# Minibinder replacements against a Gammaproteobacteria nucleotidyltransferase

The target is a nucleotidyltransferase family protein from a Gammaproteobacteria bacterium.

Target sequence: MNEDFEQLLTTLTQHDVQFLLVGGVALGIHGLQRATGDIDIWSKPDATNAQRIHDALREFGMSLAAFDVTPKDFATPGRVVQFGVPPRRVDVITSIEGVEFDEAWDSRADMTVAGCRVPVISLNDLLRNKEAVGRPQDEVDVRTIRHELERRGQGR

Starting binder sequence: MEVLIKYDKNSKKLKIIILDDDGKKVLEFEVPSIDEMDEAWEWYREKVDEIAKELNYEFYLSPEE

Computed backbone of the complex, before any changes:
Amino acid sequence: MNEDFEQLLTTLTQHDVQFLLVGGVALGIHGLQRATGDIDIWSKPDATNAQRIHDALREFGMSLAAFDVTPKDFATPGRVVQFGVPPRRVDVITSIEGVEFDEAWDSRADMTVAGCRVPVISLNDLLRNKEAVGRPQDEVDVRTIRHELERRGQGR
Amino acid sequence: MEVLIKYDKNSKKLKIIILDDDGKKVLEFEVPSIDEMDEAWEWYREKVDEIAKELNYEFYLSPEE
């Protein structure tokens, strides 16, 4: 994971933002593929958390005012806000396909990344998400996740 | 040059904002009725490349695999 992403995660944690790592970085943290050039942050869409992530992203150095990004963008389900381009693209998402935030939160994996406790979507919920999206790359990820889950079940 | 995309799945609106190196908006663009974020991403890539060429900015869009 690159140093800019590590600093972002530290800043989100310091601001008590309620979020889950999802997407390719989450797969990498679970040991199933290499980290991608972007990071996907699933932020809980409520008014308090929306203010927290807005403050955190501003402290991190994002040009929120110049981009007309307000806390409402993070409080509204179904929003995607993408900052930058690969290899440093940051996606902040308020909904993902196939999974509800509170259910994913309850099942999350709290993992240590660069000395920081980071909430990561569970493999089961990531599978549900990728199955619901259904893009060709997601179908590859679905097979990888299913294989790993079956391997763990065979090792009972 | 900095780029931001906002997409709302409910309204299906895509908004693109591009800032120059001084933080000034050089583009603000809104497209209604994009059904999926993947479709929005493809449209965005084509338009941003086209606009970057017209404004003489170098800009790279790479698909993430």

All structures and effects on binding described here come from computation, and none is an experimental measurement.

## The binder's strands and the loop at Lys9

The N10F+L19Y mutant is predicted to destabilize the complex relative to the starting design, which serves as the baseline. In the baseline, binder loop residue Asn10 hydrogen-bonds to the backbone of target Pro77, and Leu19, on the binder's second strand, rests against target Ala66 and Phe67. Phenylalanine cannot make that hydrogen bond, and tyrosine may be too bulky for the leucine's place. The mutant has no reliable modelled pose, so both explanations are conjecture.

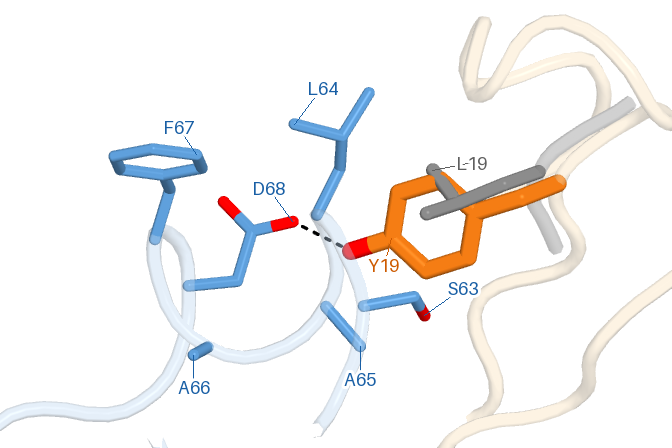
Binder replacement L19Y near target Ala66 and Phe67, with the old side chain in gray, the new one in orange and target residues in blue. These views use one predicted model apiece and draw its polar contacts as dashes; only those that persist from model to model count as bonds in the text.

With L19T+E28I, predicted affinity decreases. Threonine offers less hydrophobic surface than Leu19 for target Ala66 and Phe67. Isoleucine, on the binder's third strand, removes the charge of Glu28, which lies close to the similarly charged target Asp68. Any relief from that repulsion seems insufficient, although the mutant's placement is too uncertain to show its contacts.

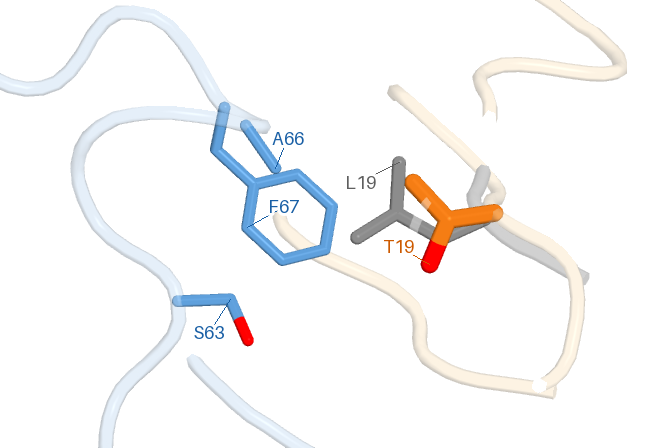
L19T beside target Ser63, Ala66 and Phe67.

D8E+K9H has a strongly negative predicted effect. Binder Asp8, at the end of the first strand, forms a salt bridge with target Arg79. Binder Lys9 pairs its backbone with target Gly78, hydrogen-bonds to the backbone of Ser95 and forms a salt bridge with Glu97. Glutamate keeps the charge at position 8 but extends its reach, while histidine is shorter than lysine and mostly neutral. Either could upset this polar cluster, and no dependable pose emerges to tell them apart.

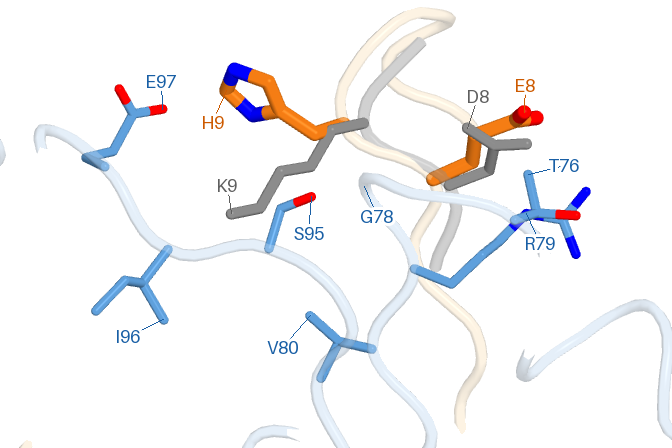
D8E and K9H among target Gly78, Arg79, Ser95 and Glu97.

Y7D+E64I is expected to hurt substantially. Binder Tyr7 hydrogen-bonds to target Val80 backbone to backbone, while Glu64, in the binder's tail, has no lasting target contact. Aspartate is a poor strand former and may weaken that pairing, but this is an inference, since the mutant cannot be placed with confidence.

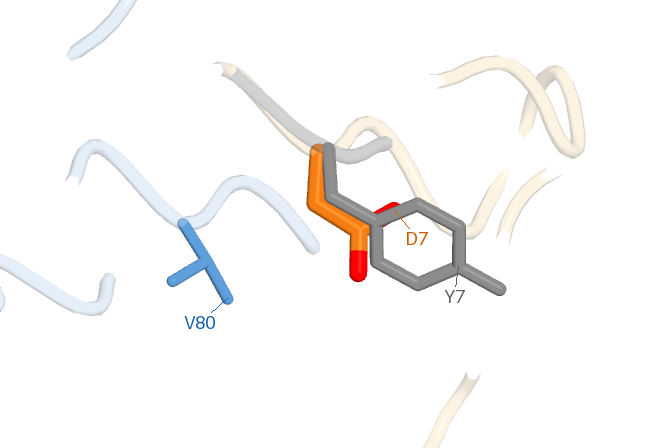
Y7D next to target Val80.

The L4M+I17N mutant lowers predicted affinity. On the binder's first strand, Met4 touches the same hydrophobic target residues as Leu4 did: Phe67, Val69, Val81 and Phe83. On the second strand, Asn17 lies against target Phe67, as Ile17 did. These unchanged contacts do not explain the decline, though a flexible methionine or a polar asparagine might suit this greasy surface less well.

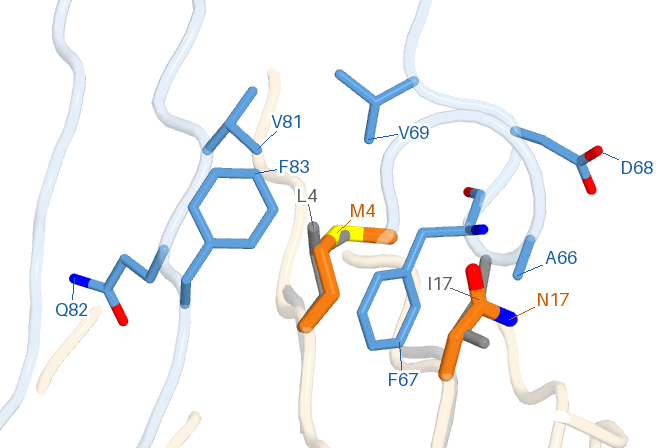
L4M and I17N with target Phe67, Val69, Val81 and Phe83.

For I17Q+L61S, predicted affinity is essentially unchanged. Binder Gln17 stays against target Phe67 and adds a hydrogen bond to its backbone, so a polar residue can be accommodated here. Neither leucine nor serine at tail position 61 holds a steady target contact. Elsewhere, binder Lys6 trades target Val81 for Val69, and Lys9 loses its bond to target Ser95. Gains and losses may simply cancel, and the baseline stays.

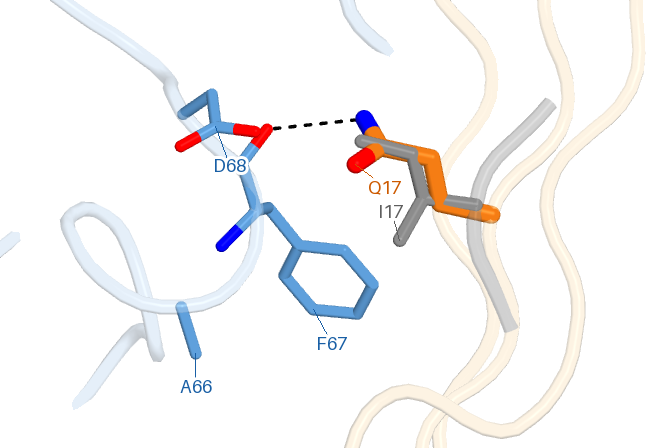
I17Q alongside target Ala66, Phe67 and Asp68.

V3A+K6I is likewise neutral in the prediction. Binder Ala3 keeps the backbone hydrogen bond that Val3 made with target Gly84. Binder Lys6 had a salt bridge with target Asp73, a hydrogen bond to the backbone of Asp68 and contact with Val81. Ile6 gives up the polar interactions and nestles against Arg79 and Val81. Nonpolar packing may compensate, but with no net gain the mutant is not kept.

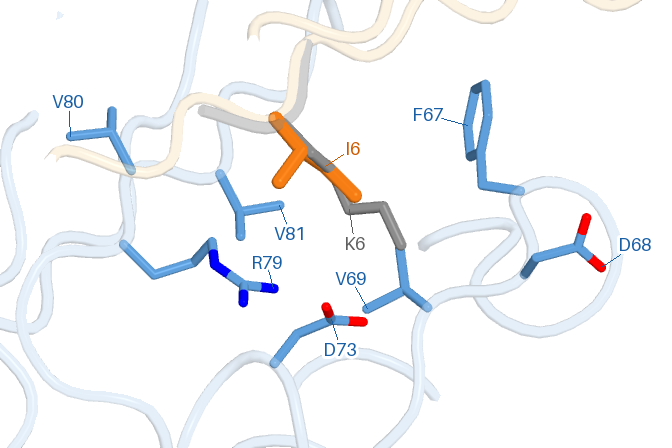
K6I amid target Asp68, Asp73, Arg79 and Val81.

The predicted effect of K9L+E64Q is negative. Leucine lacks the amino group with which binder Lys9 reaches target Ser95 and Glu97, whereas Glu64 has no steady contact to lose. That makes position 9 the likelier cause, although the pose is uncertain and the replacements are not tested separately.

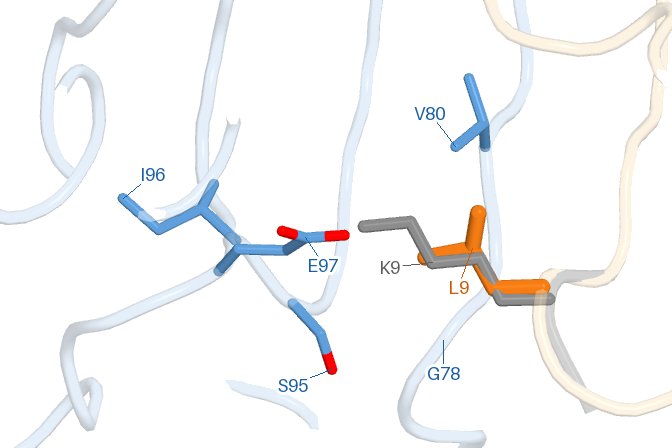
K9L near target Gly78, Ser95 and Glu97.

## The first strand and the helix

L4A+I5L is predicted to stabilize the complex and becomes the baseline. Binder Ala4 still touches target Phe67 and Phe83 but no longer reaches Val69 or Val81. Leu5 preserves both the backbone pairing and the packing of Ile5 with target Gln82. New contacts appear nearby: binder Val3 with target Gly84, Lys6 with Val69, and Ile17 with Asp68. A smaller residue at position 4 may let the strands settle closer to the target, though Leu5 could also be responsible for the gain.

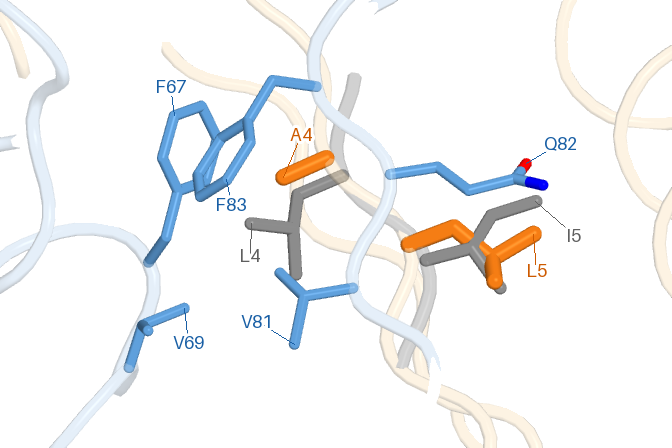
L4A and I5L against target Phe67, Gln82 and Phe83.

E2Q+D38E leaves predicted affinity about where it is, and the baseline stands. Near the start of the binder's first strand, Gln2 hydrogen-bonds to target Ser63 just as Glu2 does, suggesting that this bond needs no charge. On the binder's helix, Glu38 retains the salt bridge and packing of Asp38 with target Arg135, whose long side chain can apparently adapt to either acid.

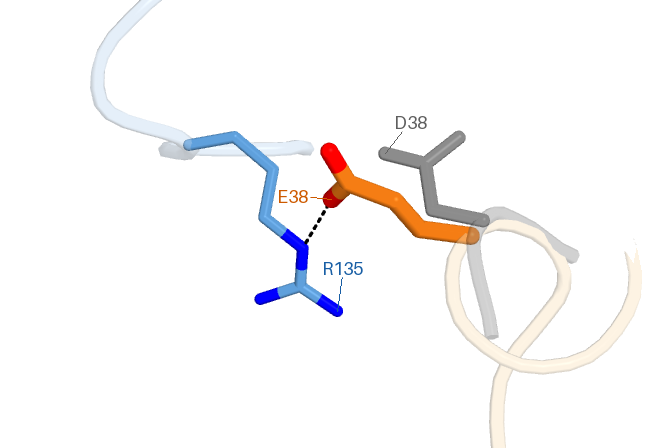
D38E facing target Arg135.

With V3L+D8L, predicted affinity falls sharply. Binder Val3 both pairs with and presses against target Gly84, and a longer leucine might crowd that spot. Leucine at position 8 cannot maintain the salt bridge with target Arg79. The model finds no trustworthy arrangement for this mutant, leaving each replacement's share unresolved.

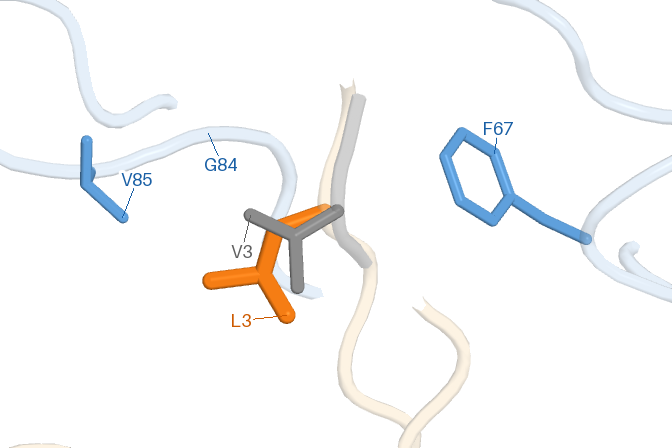
V3L near target Phe67, Gly84 and Val85.

## The helix, the tail and the strand pairing

W41N+E65R is predicted to stabilize the complex greatly, and both replacements enter the baseline. On the binder's helix, Trp41 lay against target Pro86 and Arg89, and the smaller Asn41 instead hydrogen-bonds to target Gln82. At the binder's C-terminus, Glu65 had no steady partner. Arg65 forms a salt bridge with target Asp4, hydrogen-bonds to Gln7 and to the backbone of Phe60, and leans on Asp4 and Phe60. Its own backbone bonds to target Arg88.

Binder Val48 also gains contact with target Val85, and binder Leu61 with target Phe60 and Met62. Reversing the terminal side chain's charge plausibly lets the tail dock beside an acidic residue and widens the interface, but the contribution of Asn41 cannot be separated out.

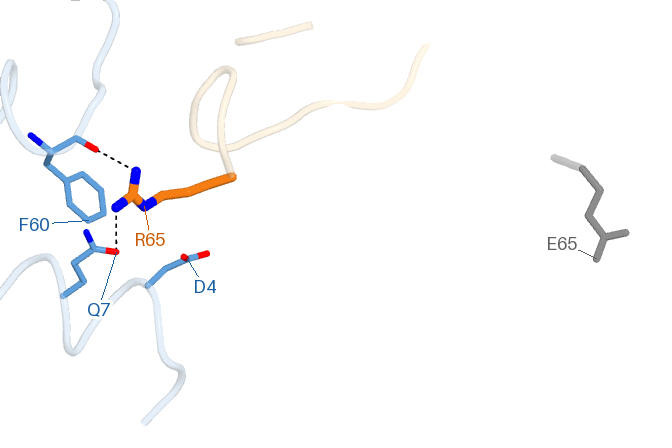
E65R with target Asp4, Gln7 and Phe60, the old binder superimposed on the new pose.

L5I+E36G brings a large decrease in predicted affinity. Restoring isoleucine at binder position 5 preserves the pairing and packing with target Gln82, and loop position 36 has no steady target contact as either glutamate or glycine. The losses lie elsewhere: binder Lys9 releases target Ser95, Val48 leaves Val85, and Leu61 leaves Phe60. Glycine may loosen the approach to the helix, or the branching of isoleucine may shift the fit.

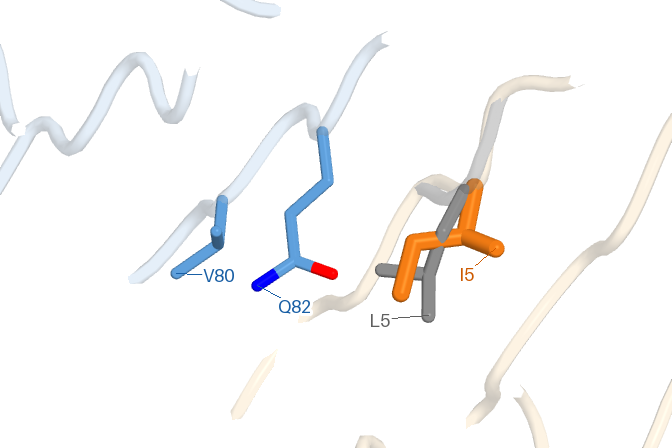
L5I beside target Val80 and Gln82.

A4V+Y7P is expected to destabilize the complex severely. Proline has no backbone amide hydrogen and distorts strands, so it probably disrupts the pairing of binder position 7 with target Val80. Valine adds bulk where binder Ala4 meets target Phe67 and Phe83, although the larger leucine was accommodated there earlier. Proline is thus the stronger suspect, but there is no credible pose to confirm it.

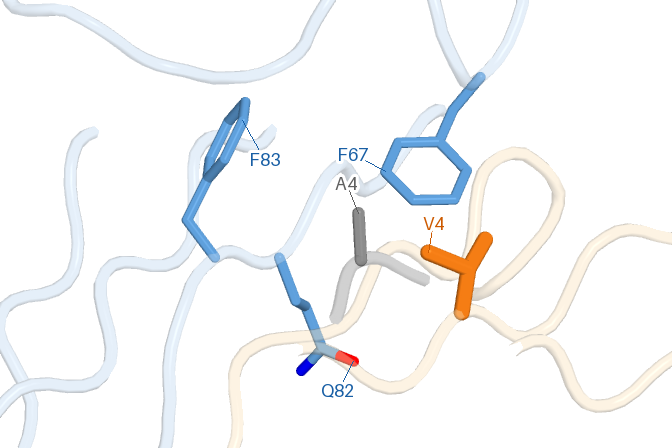
A4V with target Phe67, Gln82 and Phe83.

For Y44R+I51M, predicted affinity increases, and the mutant becomes the baseline. Both positions lie on the binder's helix. Tyr44 hydrogen-bonded to the backbone of target Gly84, whereas Arg44 bonds to target Gln82, joining Asn41 there. Position 51 makes no steady target contact before or after. The gain comes despite Arg44 lying near the positive target Arg89 and binder Asn10 losing its bond to target Pro77. The new bond to Gln82 may be favorable, or Met51 may act within the binder, but the contacts do not settle the matter.

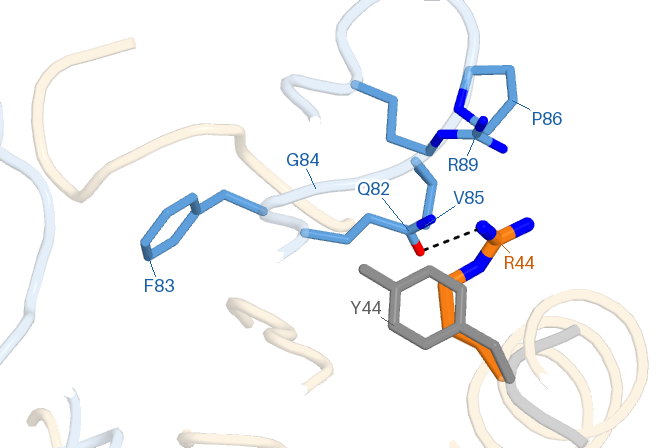
Y44R near target Gln82, Gly84 and Arg89.

## The ends of the first strand

K9E+E64K is expected to hurt considerably. Binder Glu9 keeps the backbone pairing and packing with target Gly78 but loses the hydrogen bond to Ser95. Lys64, like Glu64, finds no steady partner. New contacts from binder Met37 to target Gln82 and from Leu61 to Asp4 do not make up the difference. Because I17Q+L61S lost the Ser95 bond without a net penalty, placing an acid near target Glu97 may be the greater problem.

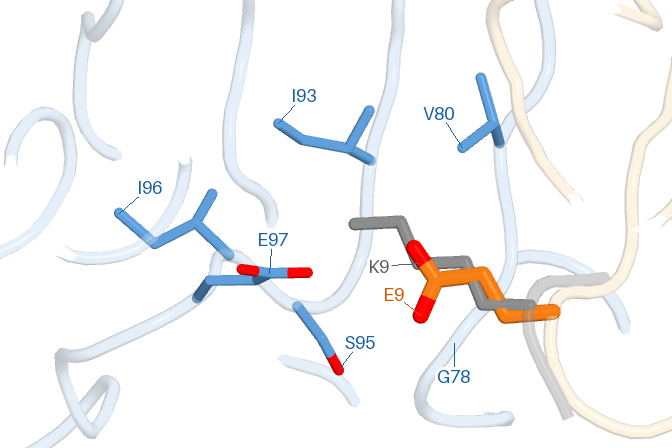
K9E among target Gly78, Ser95 and Glu97.

The predicted effect of E2Q+L55N is negligible, so the baseline is retained. Binder Gln2 matches Glu2 in bonding to target Ser63 and resting on Phe67, again suggesting that the charge is dispensable. Helix position 55 has no steady target contact as leucine or asparagine.

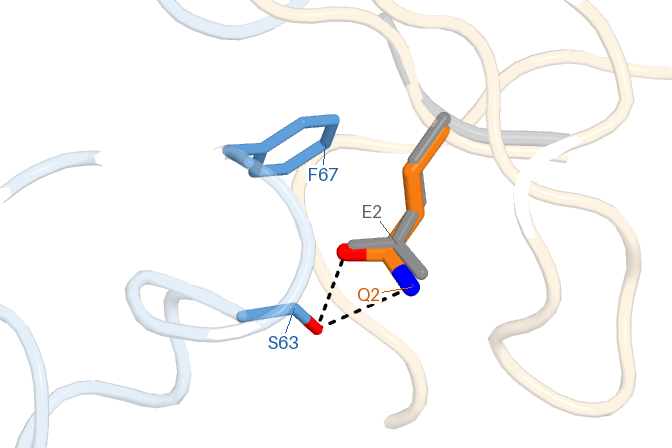
E2Q beside target Ser63 and Phe67.

## What the target wants from a binder

The best design carries L4A+I5L+W41N+Y44R+I51M+E65R. It has a confidently modelled interface and far higher predicted affinity than the starting binder.

Its sequence: MEVALKYDKNSKKLKIIILDDDGKKVLEFEVPSIDEMDEANEWRREKVDEMAKELNYEFYLSPER

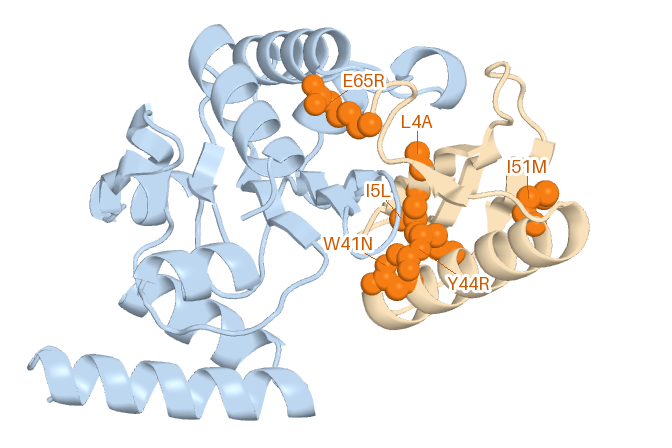
The whole final complex, with the target in pale blue, the binder in pale orange and side chains that differ from the start as orange spheres.

The predictions favor a binder strand whose backbone, at positions 3, 5, 7 and 9, pairs with target Gly84, Gln82, Val80 and Gly78. Alanine at position 4 together with leucine at 5 suits this strand, and binder Leu19 and Ile17 help cover target Phe67, with glutamine tolerated at 17. At the strand's end, the favored residues are Asp8, opposite target Arg79, and Lys9, reaching toward Ser95 and the acidic Glu97.

Beyond the strand, the predictions favor hydrogen-bonding side chains at helix positions 41 and 44 for target Gln82, and an acid at 38 for Arg135. They also favor a docked tail, with Arg65 at target Asp4 and Gln7 and with Leu61 against target Phe60, Met62, Phe83 and Val90. Position 2 accepts glutamate or glutamine, and position 6 appears to tolerate isoleucine as well as lysine.

Because every replacement comes paired with another, the warnings are provisional. The predictions argue against proline or aspartate at position 7, against replacing Asp8, Lys9 or Leu19, and against combining isoleucine at 5 with glycine just before the helix.